# Reshaping a minibinder against MraZ

We begin with a largely helical minibinder of 66 residues, modelled with its first and third helices lying against the transcriptional regulator MraZ from Salinispora tropica.

Here is the starting design: SIFTPVSIVRFLNLQEEDPEAARRKIRSGKDKRFARQMLSVFEELQAELGDDDPDLRELIREHRAA

And here is the target: MFLGTHTPRLDDKGRLILPAKFRDELAGGVVITKGQERCLYVFPTPEFQHIADQLRAQPMTHKAARAYSRVFFASAHDEVPDKQGRVTIPGHLREYAALDRDLVVIGAHTRVEIWDRVAWESYLAESEDEFADIEEGVLPGL

Structure prediction before any mutation:
């Protein structure tokens, strides 16, 4: 289970050190993918395999669903963090998420998310206003 | 988060099979984050597939209007 917010920095080689709290669950390997809202998702390798199995069970008869699945898997980058918990974010993923030096890394229950710090602050400001204004019992059931 | 790869594929299948039901889900107005995230999915698909996909261009237009 991944919870909380951390503010690491990206080095000149596109690497970051994972938050210490997340390292044990990620030590066996990670998969980094494109996330919604132009962030990156980080999954433990077993969790990514579980997601892949769930997707295989879905109908793929419609063009948009096949295209989404293709983008999701084709962008994926797998690696094993080093002894210090360091991972390398490949250039195409850094470009997709518009990562600069200052990052925000959050726990999102079954995954970790990597955000550009400025993009996260903008997203969070909008989301907190929406969260505070949600009427009781109207959260989407999707 | 409600936005998992499986939930996205399920919505994309709904959009194809019953566009009116998908429109109602977007236009309910109860969670603007869902509409915004689906628009982001469609825009990324457009970048991957190119601008010559008319079905995708129509989906983007509809979700920007929501």
């Amino acid at each position: 289970m991944f919870l909380g917010t951390h503010t690491p920095r990206l080095d000149d080689k596109g690497r970051l050190i994972l938050p210490a709290k997340f390292r044990d669950e990620l030590a066996g390997g990670v998969v980094i993918t494109k996330g919604q809202e132009r962030c990156l998702y980080v999954f433990p390798t077993p969790e990514f395999q579980h997601i892949a199995d769930q997707l295989r069970a879905q109908p793929m008869t419609h063009k948009a669903a096949r295209a989404y699945s293709r983008v999701f898997f084709a962008s994926a980058h797998d690696e094993v963090p080093d002894k210090q918990g360091r991972v390398t974010i490949p250039g195409h993923l850094r470009e997709y998420a518009a990562l600069d030096r200052d990052l925000v890394v959050i726990g999102a229950h079954t995954r970790v998310e990597i955000w550009d710090r400025v993009a996260w602050e903008s997203y969070l400001a909008e989301s907190e206003d929406e969260f505070a204004d949600i009427e009781e019992g109207v959260l989407p059931g999707l | 988060s409600i936005f998992t790869p499986v939930s996205i594929v399920r919505f994309l299948n709904l959009q194809e099979e019953d566009p009116e039901a998908a429109r109602r889900k977007i236009r309910s107005g109860k969670d603007k984050r869902f509409a915004r995230q689906m628009l982001s999915v469609f825009e990324e698909l457009q970048a991957e597939l190119g601008d010559d996909d008319p079905d995708l261009r129509e989906l983007i237009r509809e979700h920007r209007a929501a």

Every structure and binding effect we discuss is computed, not measured.

On the binder's helix 1, P5, V6, V9 and L12 cover a mostly nonpolar target surface that includes L55, M60, A65 and Y68. From helix 3, V41 and L45 also meet target Y68, while E44 forms salt bridges with target K34 and R38. Each candidate is made from the best design so far, which we call the parent, and compared with it.

## 1. A35→N/V41→T

Both mutations lie in helix 3, where A35 has no steady target contact and V41 rests against target Q36 and Y68. The pair is predicted to be neutral, so the parent stays. N35 remains unengaged, and T41 keeps only target Y68. Threonine resembles valine in shape, which may explain the tolerance.

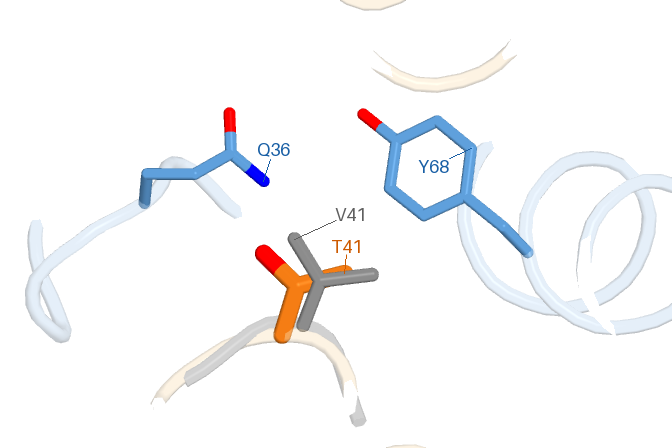
V41→T beside target Q36 and Y68, with the old side chain gray, the new one orange and target residues blue. Dashes in these pictures mark polar contacts in a single prediction; a bond that most other predictions lack is treated as absent in the text.

## 2. R33→N/R36→K

On the same helix, R33 grazes target E37, Y123, S127 and E130, while R36 touches target E37 and pairs with E130. These mutations are predicted to be tolerated, without gain, and are not kept. N33 hydrogen-bonds to target Y123, and K36 forms salt bridges with target E126 and E130. Lysine probably serves because it preserves the positive charge beside an acidic patch.

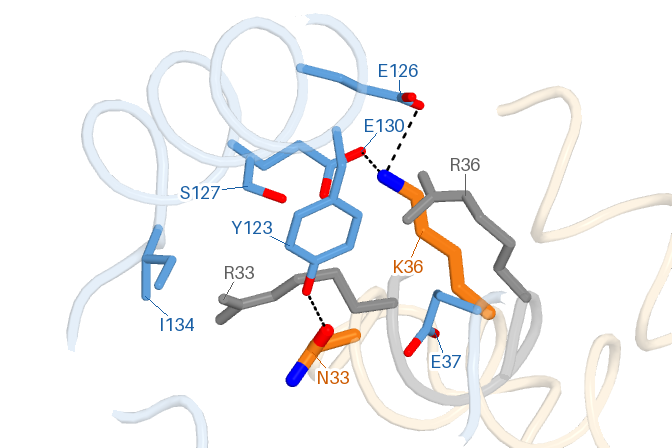
R33→N/R36→K among target E37, Y123, E126 and E130.

## 3. I8→A/R10→N

Turning to helix 1, I8 contacts target Q36 and Y68, and R10 just brushes target Q58. Predicted binding is about unchanged, and the parent stands. A8 still reaches target Y68, though not Q36, and N10 remains peripheral. A large side chain seems unnecessary at position 8.

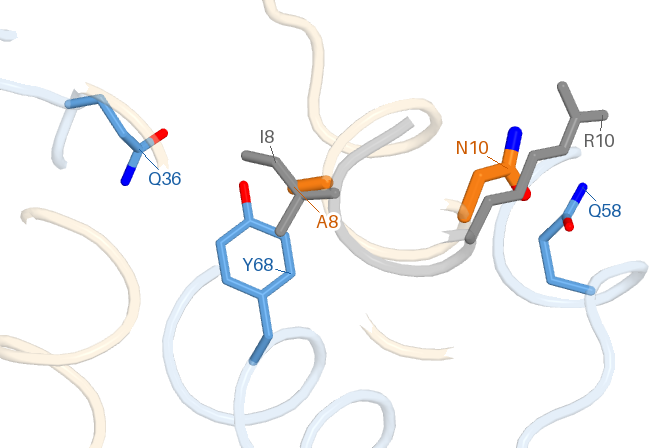
I8→A/R10→N with target Q36, Q58 and Y68.

## 4. I2→V/I8→V/R10→Q

This candidate changes the same two residues along with I2, a loop residue resting on target P140. The combination is predicted to improve binding and becomes the parent. V2 has no steady contact, V8 keeps only target Y68, and Q10 skims target Q58. The contacts do not explain the gain, and no one mutation can take the credit.

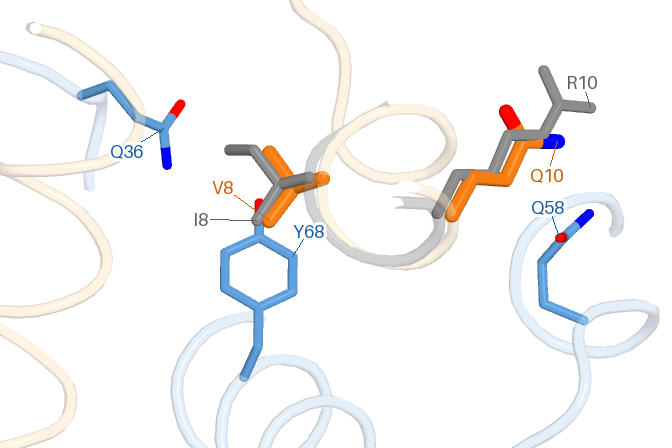
I8→V/R10→Q with target Q36, Q58 and Y68.

## 5. S40→Y/V41→H

In helix 3, S40 lightly touches target Q36, E37 and R38, and V41 sits against target Q36 and Y68. This pair is predicted to be severely damaging and is dropped. No reliable bound arrangement emerges. Two bulky rings may crowd the place where this helix meets the target.

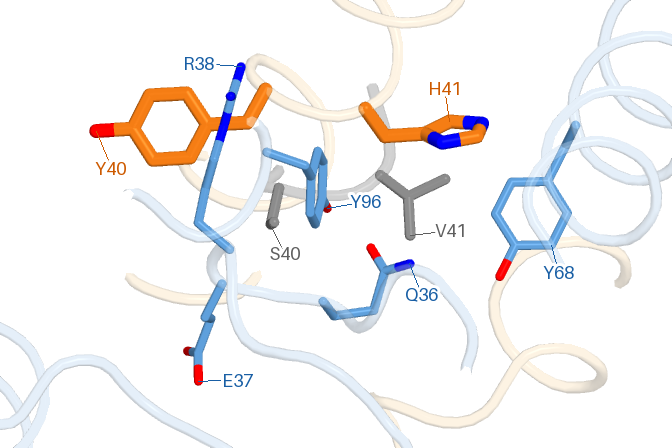
S40→Y/V41→H near target Q36, E37, R38, Y68 and Y96.

## 6. F3→A/V9→Y/E16→V

The binder's loop residue F3 touches target Q36. In helix 1, V9 nestles among target L55, Q58, M60 and Y68, and E16 leans on target H62. The result is computed to be highly unfavorable, leaving the parent in place. The binder cannot be positioned with confidence. Tyrosine may be too large for position 9, although either other mutation could contribute.

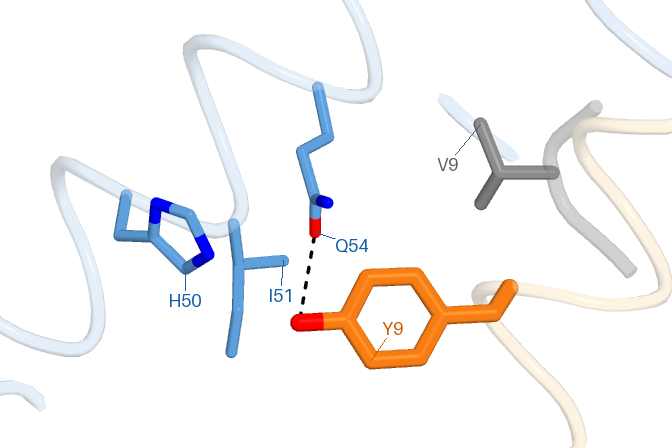
V9→Y with target H50, I51 and Q54, the old binder laid onto the new pose.

## 7. A35→N/V41→T

We meet the first pair again, on the current parent: A35 lacks a steady partner, and V41 contacts target Q36 and Y68. Here the mutations are predicted to be advantageous, and both carry forward. T41 keeps target Y68 and now hydrogen-bonds to target Q36, while N35 stays unengaged. Elsewhere, binder L49 gains target A64, and binder D55 hydrogen-bonds to target H62.

Threonine plausibly suits this spot by offering a methyl group to the ring and a hydroxyl to the amide. Notice that the same pair is neutral in candidate 1, so its effect depends on the surrounding sequence.

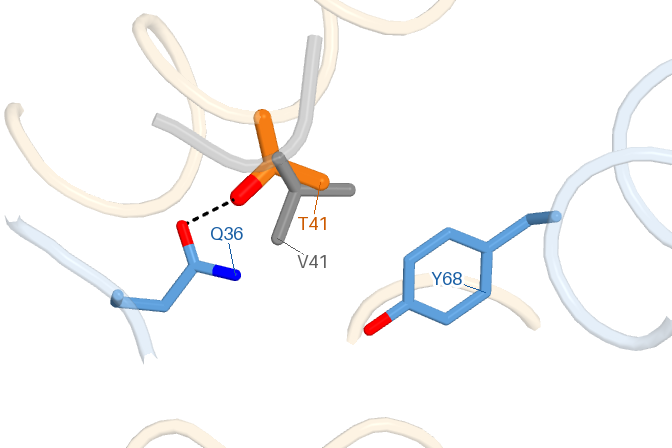
V41→T beside target Q36 and Y68.

## 8. V6→F/V8→M/R33→K

In helix 1, V6 contacts target Q54, L55 and Q58, and V8 touches target Y68. In helix 3, R33 now lies against target Y123 and hydrogen-bonds to it. The trio is predicted to impair binding and is set aside. F6 loses target L55, M8 retains target Y68, and K33 has no steady partner. Binder L45 and L49 also lose nonpolar contacts, so the cost may be spread across both helices.

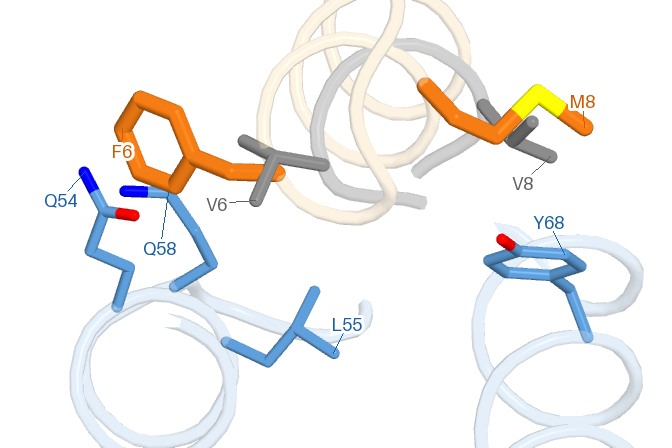
V6→F/V8→M with target Q54, L55, Q58 and Y68.

## 9. F3→H/K30→N/R36→F

Of the two loop residues, F3 touches target Q36 and K30 has no steady contact. On helix 3, R36 pairs with target E130. Together the mutations are computed to be strongly unfavorable, and none is kept. With no trustworthy pose, we can only suggest that losing the salt bridge or the phenyl ring at position 3 matters.

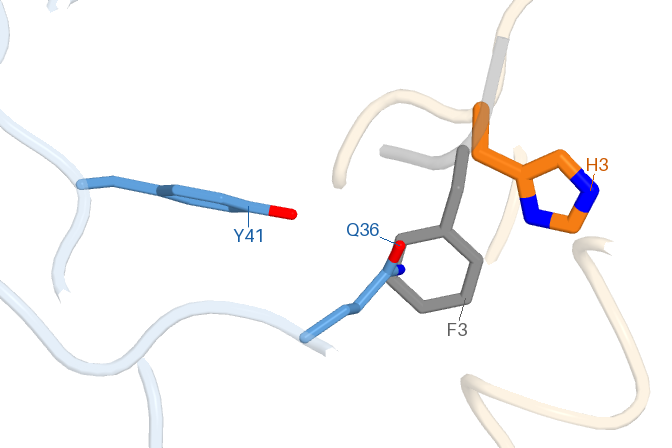
F3→H near target Q36 and Y41.

## 10. V9→I/L12→M

On helix 1, V9 contacts target L55, Q58, M60 and A65, while L12 covers target A64 and A65. These substitutions are predicted to impair binding sharply, so the parent remains. Both new residues reach target Y68, but I9 loses target L55, and binder L45 and L49 lose target A64. Even slightly larger or longer side chains may shift how the helices sit.

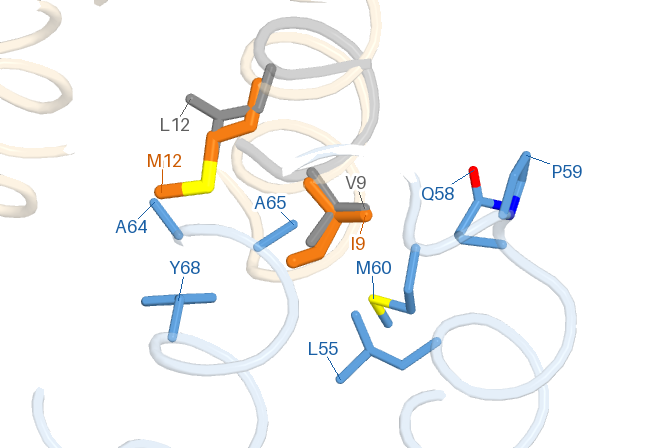
V9→I/L12→M among target L55, Q58, M60, A64, A65 and Y68.

## 11. V6→H/L56→V

V6 lies against target Q54, L55 and Q58, while L56, in helix 4, has no steady target contact. The pair is computed to be unfavorable and goes no further. H6 gains a hydrogen bond to target Q58 but loses target L55. V56 grazes target A64, while binder L49 loses target A64 and A67. As in candidate 8, a ring at position 6 accompanies lost nonpolar packing, a possible cause.

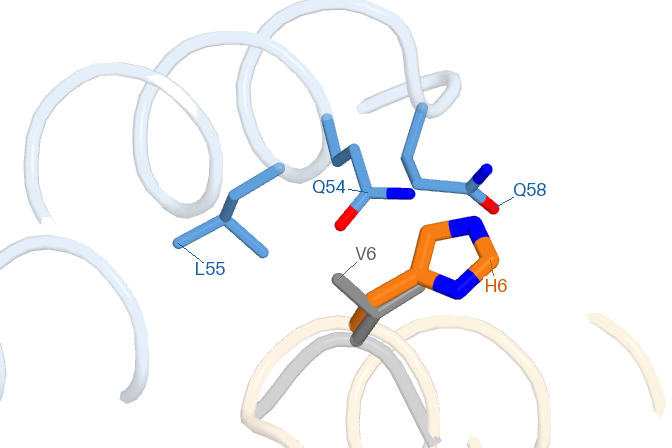
V6→H beside target Q54, L55 and Q58.

## 12. N13→D/L45→I/L49→A

N13, on helix 1, hydrogen-bonds to the backbone of target P59. On helix 3, both leucines cover target A64 and A67, and L45 also meets target Y68. This candidate is predicted to be very damaging and is discarded. D13 hydrogen-bonds along the target backbone from M60 to H62, but I45 keeps only target Y68, and A49 loses contact. The new bonds apparently cannot make up for the lost leucine packing.

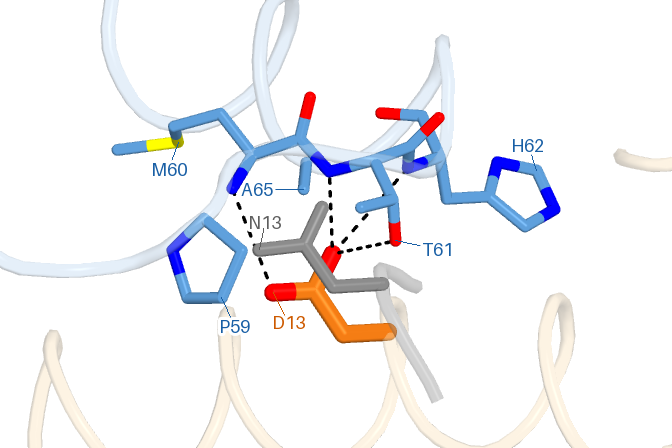
N13→D with target P59, M60, T61, H62 and A65.

## 13. V9→D/R33→Y

Recall that V9 sits among target L55, Q58, M60 and A65, and R33 engages target Y123. The change is computed to be markedly unfavorable, and the parent holds. No dependable pose is found. Burying a charge at position 9 is a likely penalty, though we cannot separate it from the effect of Y33.

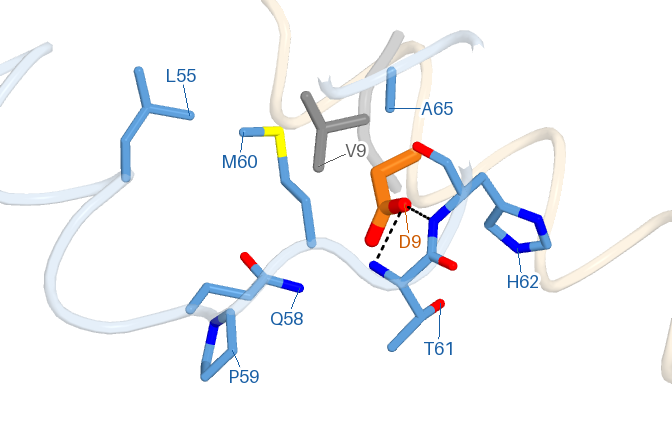
V9→D among target L55, Q58, M60 and A65.

## 14. V9→M/L45→F

Here V9, in that same pocket, changes together with L45, which rests on target A64, A67 and Y68. The pair is predicted to impair binding greatly and is not retained. The binder's placement is uncertain. Both replacements are nonpolar, which suggests that size and shape matter as well as hydrophobicity.

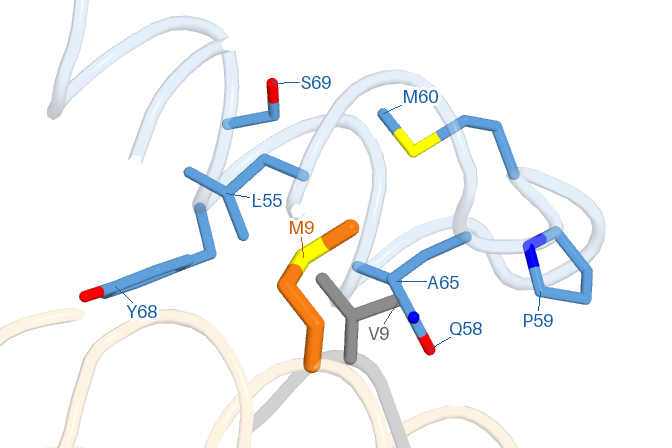
V9→M with target L55, Q58, M60, A65 and Y68.

## 15. T4→N/S7→M

Neither T4, in the opening loop, nor S7, in helix 1, has a steady target contact. The mutations are computed to be slightly favorable, giving us a new parent. N4 just reaches target Q54, M7 remains unengaged, and binder L12 gains target H62. The small benefit may be indirect, since the contacts offer little explanation.

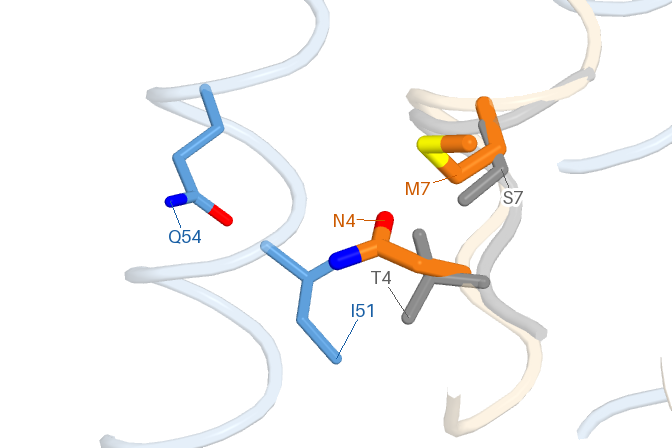
T4→N/S7→M near target I51 and Q54.

## 16. V8→I/Q10→R

These mutations restore two starting residues in helix 1, where V8 touches target Y68 and Q10 skims target Q58. The reversal is predicted to be damaging, and the parent is kept. I8 and R10 make those same contacts, while binder F3 moves from target Q36 to F43, I51 and F72. The local contacts give no clear reason, but the result suggests that V8, Q10 or both contribute to candidate 4's gain.

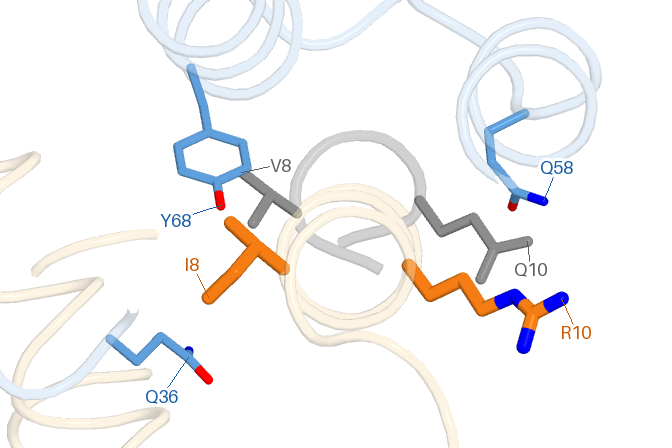
V8→I/Q10→R with target Q36, Q58 and Y68.

## What MraZ wants from a binder

The best design overall is candidate 15: SVFNPVMVVQFLNLQEEDPEAARRKIRSGKDKRFNRQMLSTFEELQAELGDDDPDLRELIREHRAA

It carries I2→V/T4→N/S7→M/I8→V/R10→Q/A35→N/V41→T. Its predicted binding is far better than the starting design's, and the modelled interface is moderately confident.

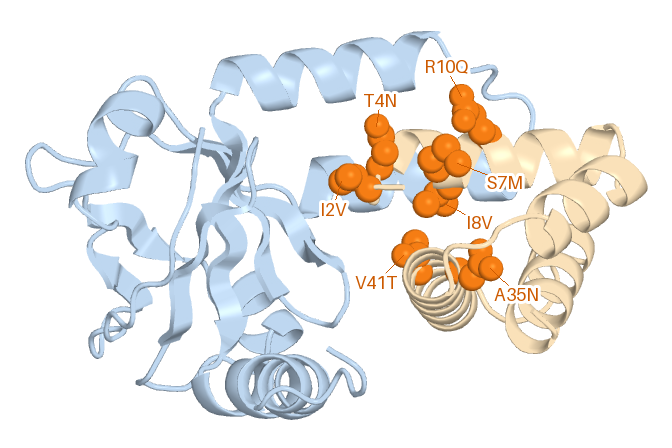
The whole final complex, with the target pale blue, the binder pale orange and side chains that differ from the start as orange spheres.

On helix 1, the predictions favor compact nonpolar residues: P5 against target I51, Y68 and F72, valines at 6 and 9 against target L55, and V8 against target Y68, with L12 covering target A64 and A65. On helix 3, they favor a small polar threonine at 41, between target Q36 and Y68, and leucines at 45 and 49 over target A64, A67 and Y68.

Around this core, the favored design keeps polar links from binder N13 to the backbone of target P59, R33 to target Y123, E44 to target R38, and D55 to target H62.

The predictions argue against rings at 6, 40 and 41, and against trading the leucine packing for hydrogen bonds. Above all, they favor keeping valine at 9, since every candidate that replaces it is computed to be far worse. Because the mutations come in groups, each of these single-position preferences remains an inference.